The target is a TlpA family protein disulfide reductase from an Actinomycetota bacterium. The site lies around its CXXC motif and takes in neighbouring loops and parts of the flanking helices and strands.

Target sequence: MKRSMVLLLLLTSCSFDTSTRESISAYAPCGSIQTTGAAADGVMLQCLDGDGDLAIEAIEGPALISVWASWCSNCEKQRPYLIRAFDESRDRFQIIGVDVEEKSKEVGHKHALARGMAYPQLFDPDGRSSKVFGPGVPITQFIDENQKLVFQQIGAFSSYDDLVEKIYKYLGVEIS

Starting design, a 66-residue minibinder: MKFSIDFRKPKKPYDYPYYGEVEVEYDEKTGEITAYGKDFTEKELEEIKKFLREFAEEKVELEIER

Modelled complex:
Amino acid sequence: MKRSMVLLLLLTSCSFDTSTRESISAYAPCGSIQTTGAAADGVMLQCLDGDGDLAIEAIEGPALISVWASWCSNCEKQRPYLIRAFDESRDRFQIIGVDVEEKSKEVGHKHALARGMAYPQLFDPDGRSSKVFGPGVPITQFIDENQKLVFQQIGAFSSYDDLVEKIYKYLGVEIS
Amino acid sequence: MKFSIDFRKPKKPYDYPYYGEVEVEYDEKTGEITAYGKDFTEKELEEIKKFLREFAEEKVELEIER
Repeated sequence: MKRSMVLLLLLTSCSFDTSTRESISAYAPCGSIQTTGAAADGVMLQCLDGDGDLAIEAIEGPALISVWASWCSNCEKQRPYLIRAFDESRDRFQIIGVDVEEKSKEVGHKHALARGMAYPQLFDPDGRSSKVFGPGVPITQFIDENQKLVFQQIGAFSSYDDLVEKIYKYLGVEIS
Repeated sequence: MKFSIDFRKPKKPYDYPYYGEVEVEYDEKTGEITAYGKDFTEKELEEIKKFLREFAEEKVELEIER
């Protein structure tokens, strides 16, 4: 009974952790993003964690490209799903965040750490990525192993199961 | 099809930063897009619909059929 009450306290702790999200000290480095190596003429975005950069078009599929902003409430709704999908991916596909429309790079960087966004992050300094993704957030692009955009989610995923089903349908990867 | 997306509004001299949710309905039969956002002007909503029609309607809806 007392150990079961401790489990109930963990549910309460989980509720607090879910509402505030566990912070992290670092997300996956920008250099860990797998690329095709042929990206000279793409839309160049900065690494959110440092001085590097990367063309959006160089990202190797299978991948999810998740466009977000720190001020975006619909981005917060789906964030637990993306974090879990990243944990379950086990390198079978990539998840890359693209931080847009921030007051500064530092705002986005701190937000990603504060929200436990452990997947690698790019930063759009001036809105240049909108010609690839469109305006507004969240937007998630699904890139297959042939580097083709096979699906674009506009707005938040309705559930983790919704995300899992689309990863299977469009990328052929089964996750839990 | 119905979805919600967040947009940053243009800054005003005394207003920082301002953003809001836009609810979008896409009629799959006609291709018509309607948009509603509490804090958006009709002109701002028309600009959003124009972009969605030009970009997402052509690329996303056609490419999800395999």

All structures and binding effects here are computed, not measured.

At the start, the binder's first strand runs along the target's G134–P138 loop. Binder D6 pairs backbone to backbone with target V137 and hydrogen bonds to S73 and N74, while binder I5 and F7 lie against the loop. The binder's helix meets the same stretch through F51 and F55, and its R8 and Y19 rest on target W71. Each round tests one binder replacement against the running best, initially the starting design.

The first round tries S4→E in the first strand, which is predicted to diminish binding. Serine only grazes target N74, G155 and A156, and the glutamate variant has no reliable pose. A longer, charged side chain may fit poorly so close to the target, though that is an inference. S4 stays.

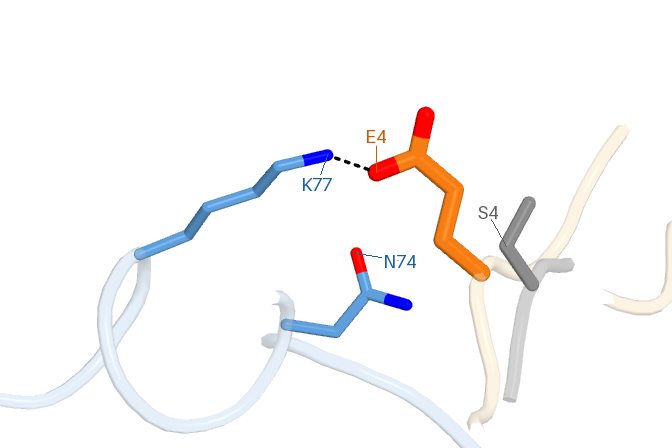
S4→E near target N74 and K77, with the old side chain gray, the new one orange and target residues blue. In every panel, a dashed line is a polar contact in that particular model; the description keeps to bonds found in a majority of the models.

With E63→V, near the end of the helix, the modelled interaction is essentially unchanged. Glutamate has no consistent partner, and valine merely brushes target F151 and Q152. Such a glancing contact seems to add little, so E63 is retained.

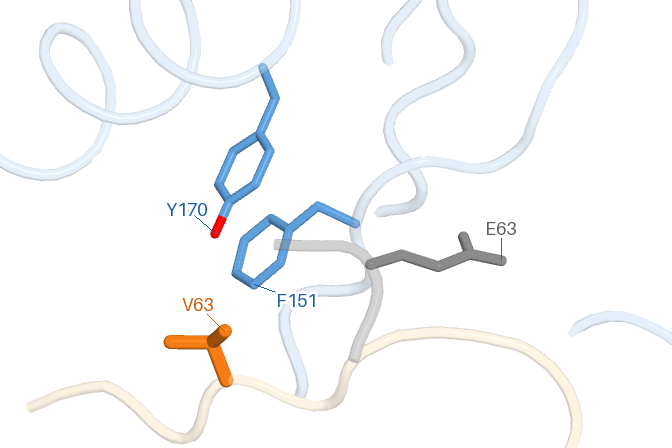
E63→V with target F151 and Y170, the old binder superimposed on the new pose.

Next comes V60→G, also in the helix, and predicted binding stays about level. Valine rests against target Q152, whereas glycine, lacking a side chain, makes no lasting contact. That packing appears dispensable, but removing it gains nothing and V60 remains.

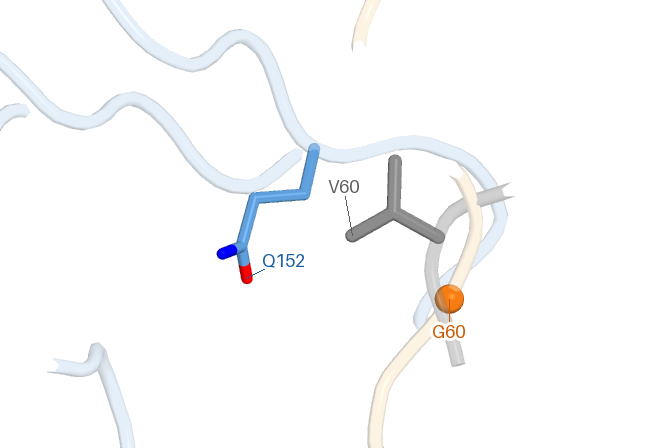
V60→G beside target Q152.

On the second strand, Y19→K makes the modelled interface deteriorate. Tyrosine lies against target W71, and with lysine the binder cannot be placed with confidence. An aromatic ring offers tryptophan a broad surface that a thin, flexible, charged chain probably cannot match. The running best keeps Y19.

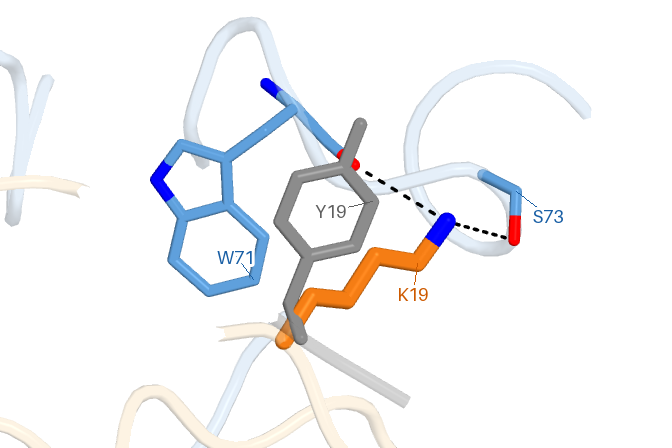
Y19→K with target W71 and S73.

The helix replacement I64→Y makes no real difference to predicted binding. A faint contact with target F151 gives way to a faint one with L149, the pose shifts, and binder F55 loses touch with target V132. The larger ring finds no firm seat at this edge of the site and is not adopted.

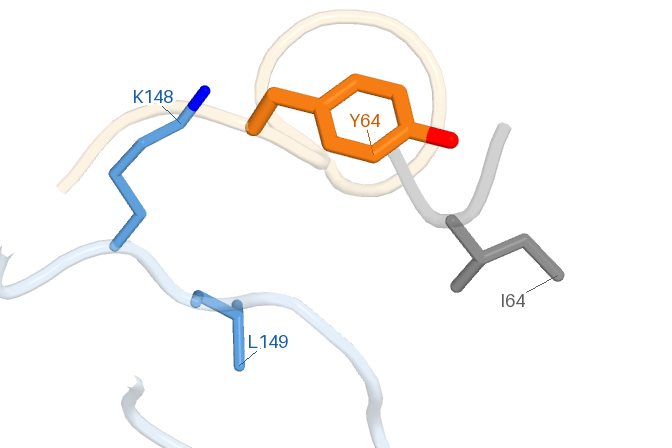
I64→Y with target K148 and L149, the old binder superimposed on the new pose.

F51→K, earlier in the helix, is predicted to boost binding. Phenylalanine covers target G134 and P135, while lysine keeps only P135. Meanwhile binder L52 and F55 both settle onto P135, and binder D6 loses its hydrogen bond to the backbone of target N74. Plausibly the slimmer, more flexible side chain lets its neighbours close around the proline ring, while its own methylene groups still supply some packing. The running best now carries K51.

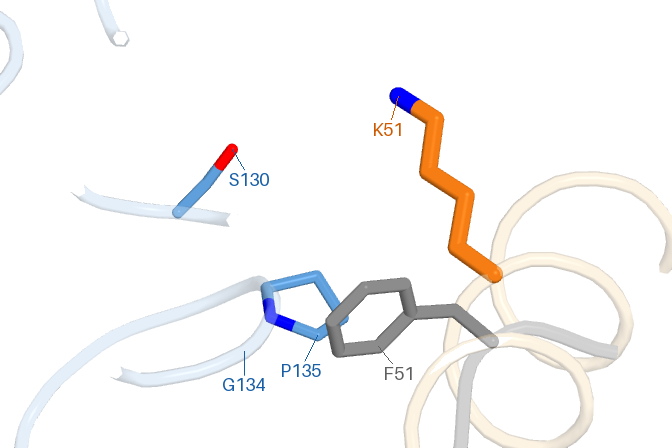
F51→K with target S130, G134 and P135.

One helical turn along, F55→M makes the modelled interaction weaker. Phenylalanine spans target V132, F133, G134 and P135, but methionine touches G134 and I154. Binder L52 also comes off target P135, and although binder D6 regains its bond to the backbone of target N74, that evidently does not compensate. A flat ring seems better suited to covering this stretch, and F55 stays.

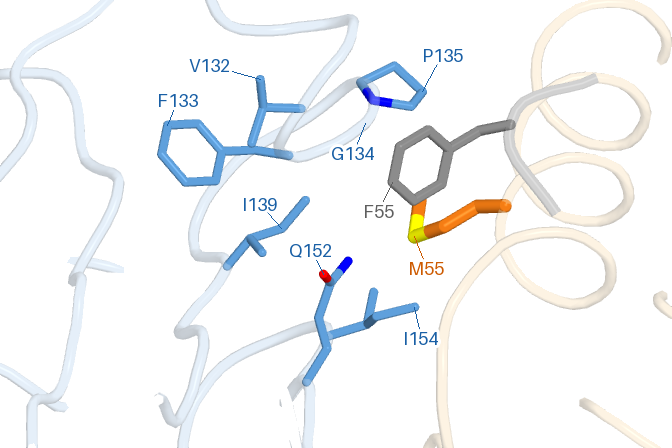
F55→M with target V132 through P135, I139, Q152 and I154.

Back on the first strand, the replacement is I5→Q, and the modelled interface improves. Isoleucine nestles against target G136, V137, I139 and I154. Glutamine gives up I139, keeps the rest, and adds hydrogen bonds to the backbone of target P135, G136 and P138. The pose shifts too: binder D6 now packs against target W71 and S73 instead of N74, and recovers its hydrogen bond to the N74 backbone.

A loop of nonpolar residues still has polar backbone groups. Glutamine's amide can both donate and accept hydrogen bonds, which probably explains its advantage here. Q5 joins K51 in the running best.

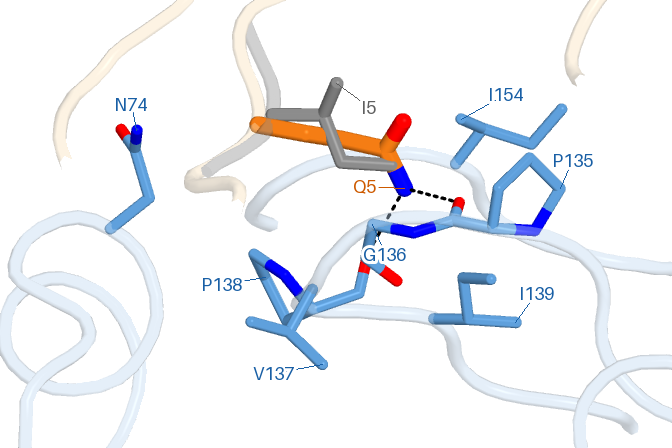
I5→Q with target N74, P135 through I139, and I154.

With Y14→I, in a binder loop, the modelled interaction gets stronger. Tyrosine has no stable contact, whereas isoleucine lies along target E101, E102 and K103. Binder R8 loses its hydrogen bond to the E101 backbone, but the new packing apparently outweighs that. Glutamate and lysine have hydrocarbon stems beneath their charged tips, which may suit a compact aliphatic partner. I14 is carried forward.

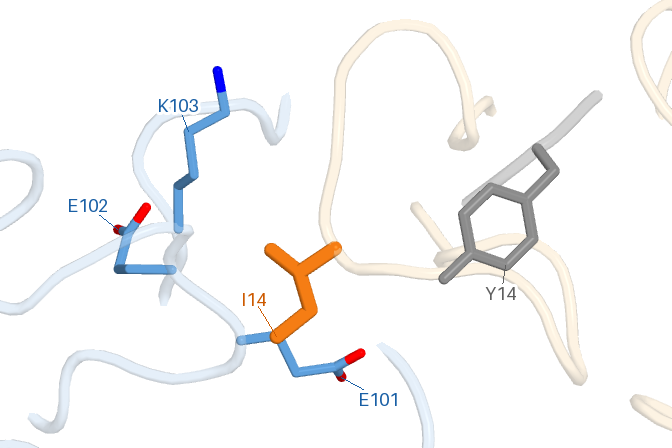
Y14→I with target E101, E102 and K103, the old binder superimposed on the new pose.

The next round tests Q5→Y, which is predicted to diminish binding sharply. Tyrosine still touches target G136, V137 and I154, but the hydrogen bonds to the loop backbone vanish, and binder I14 slips off target E101. Its hydroxyl, fixed at the end of a rigid ring, presumably cannot stand in for the amide. Q5 is kept.

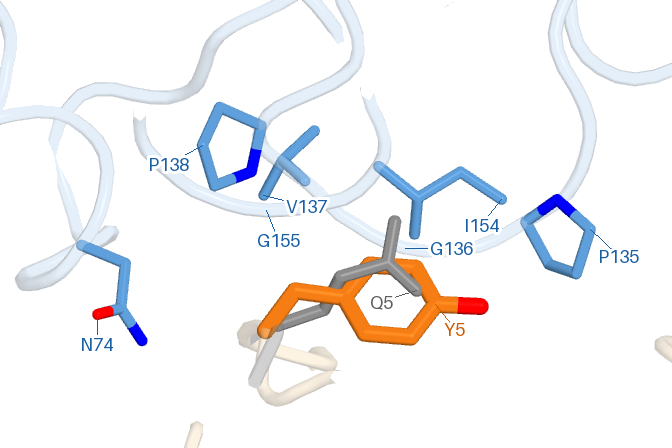
Q5→Y with target N74, P135 through P138, I154 and G155.

F55→M returns, now alongside Q5 and I14, and the modelled interface deteriorates badly. Methionine holds target G134 and P135 but loses V132 and F133, and binder I14 again parts from target E101. In both backgrounds methionine leaves V132 and F133 uncovered, which supports the idea that the ring's breadth matters. The running best is unchanged.

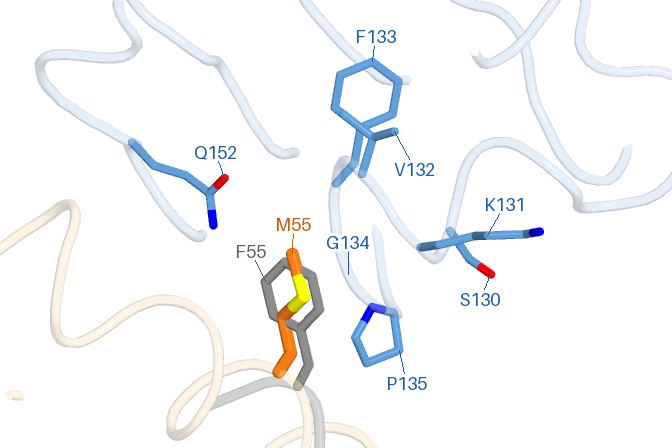
F55→M with target S130 through P135 and Q152.

E28→P, in a binder loop, makes the modelled interaction much weaker. Neither residue has a steady contact with the target, so local contacts do not explain this. Farther away, binder R8 loses its packing on target W71 and E101, binder I14 loses E101, and binder K9 moves onto W71. Proline restricts the backbone and may alter how the binder presents these residues. E28 stays.

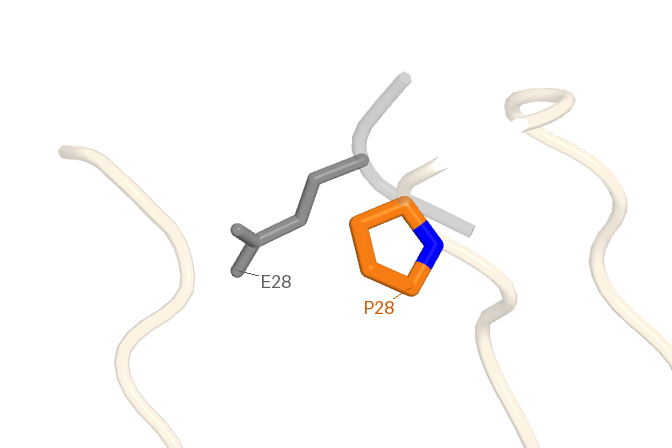
E28→P, with no target residue near enough to be drawn.

Q5→I restores the starting residue and is predicted to diminish binding greatly. Isoleucine sits against target G136, V137 and I139, but its side chain cannot hydrogen bond to the loop, and binder D6 loses contact with target W71. Together with the tyrosine result, this suggests that packing alone cannot replace the amide, so Q5 remains.

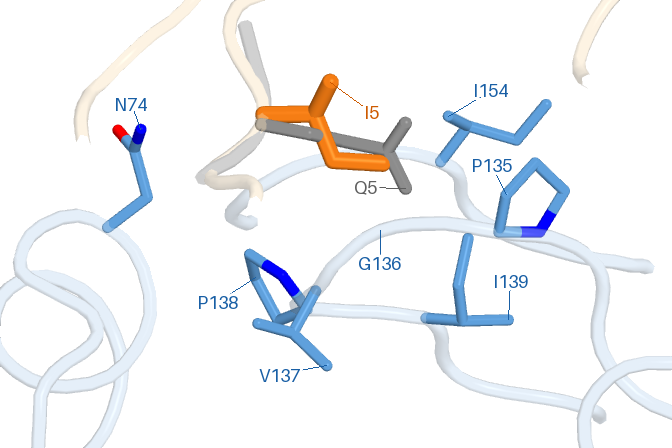
Q5→I with target N74, P135 through I139, and I154.

Under F55→I, the modelled interface deteriorates severely. Phenylalanine covers target V132 through P135, while the variant yields no dependable pose to compare. Isoleucine is shorter and branched near the backbone, so it probably cannot span that surface. With methionine also falling short, hydrophobicity alone looks insufficient, and F55 is retained.

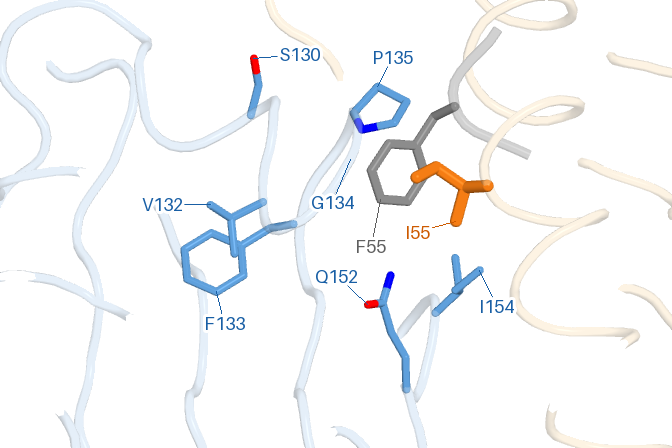
F55→I with target S130, V132 through P135, Q152 and I154.

Near the binder's C terminus, E65→Q leaves predicted binding about where it was. Neither side chain engages the target steadily, so the charge seems to matter little here. The replacement is not carried forward.

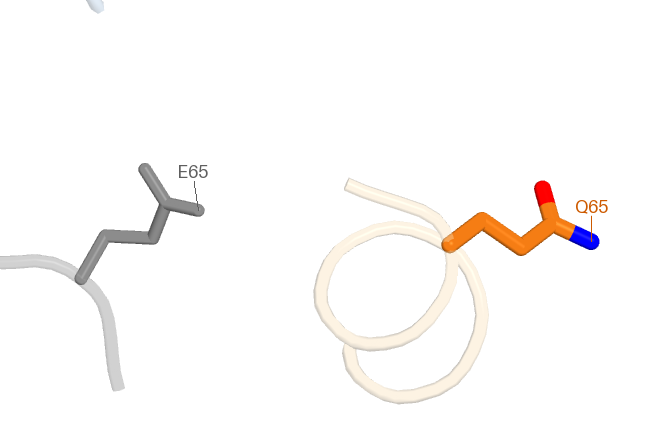
E65→Q, the old binder superimposed on the new pose, with no target residue near enough to be drawn.

With F7→M, in the first strand, the modelled interaction gets far weaker. Phenylalanine lies on target P135 and G136, and the methionine variant's placement is too uncertain to interpret. Aromatic rings generally sit well on proline and on the exposed backbone of glycine, so losing that flat face is a plausible cause. F7 stays.

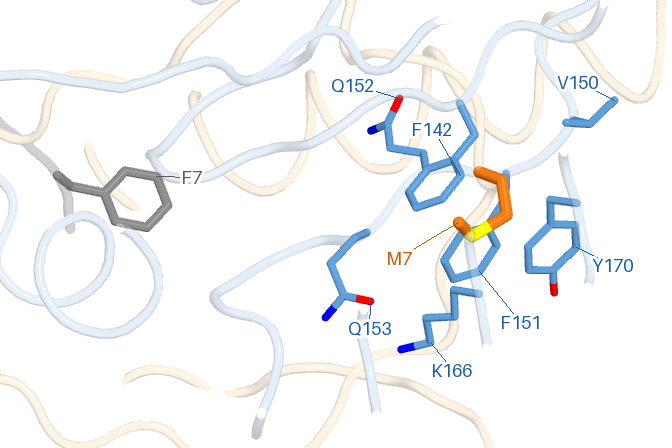
F7→M, the variant superimposed on the earlier design's pose, with target residues including F142, F151, Q152 and Y170.

The overall best design combines F51→K, I5→Q and Y14→I. It is predicted to bind far better than the starting design, and its interface is modelled with confidence.

Final sequence: MKFSQDFRKPKKPIDYPYYGEVEVEYDEKTGEITAYGKDFTEKELEEIKKKLREFAEEKVELEIER

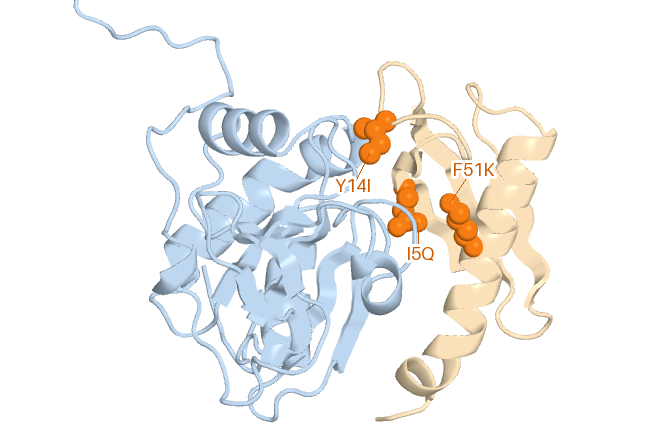
The whole final complex, with the target pale blue, the binder pale orange and side chains that differ from the start as orange spheres.

The predictions favor a binder that meets the target's G134–P138 loop with both hydrogen bonds and flat rings. That means glutamine at binder position 5 for the loop backbone, phenylalanine at 7 for target P135 and G136, and phenylalanine at 55 across target V132 through P135. At binder position 51, lysine is preferred to phenylalanine, perhaps because it lets L52 and F55 reach the target's proline.

Around the CXXC motif, the favored design keeps a small serine at 4, an aromatic Y19 against target W71, and D6 hydrogen bonded to target S73, N74 and V137, although D6 itself is never varied. A compact aliphatic residue at binder position 14 extends the interface to target E101 through K103. The final model also has binder F3 on target I154, and salt bridges from binder R8, D15 and E21 to target E101, K103 and K77 respectively, none of them tested directly.

The predictions argue against trading the rings at binder positions 7 and 55 for nonaromatic chains, giving up the amide at 5, or placing glutamate at 4, lysine at 19 or proline at 28. The replacements tried at 60, 63, 64 and 65 have little effect on predicted binding.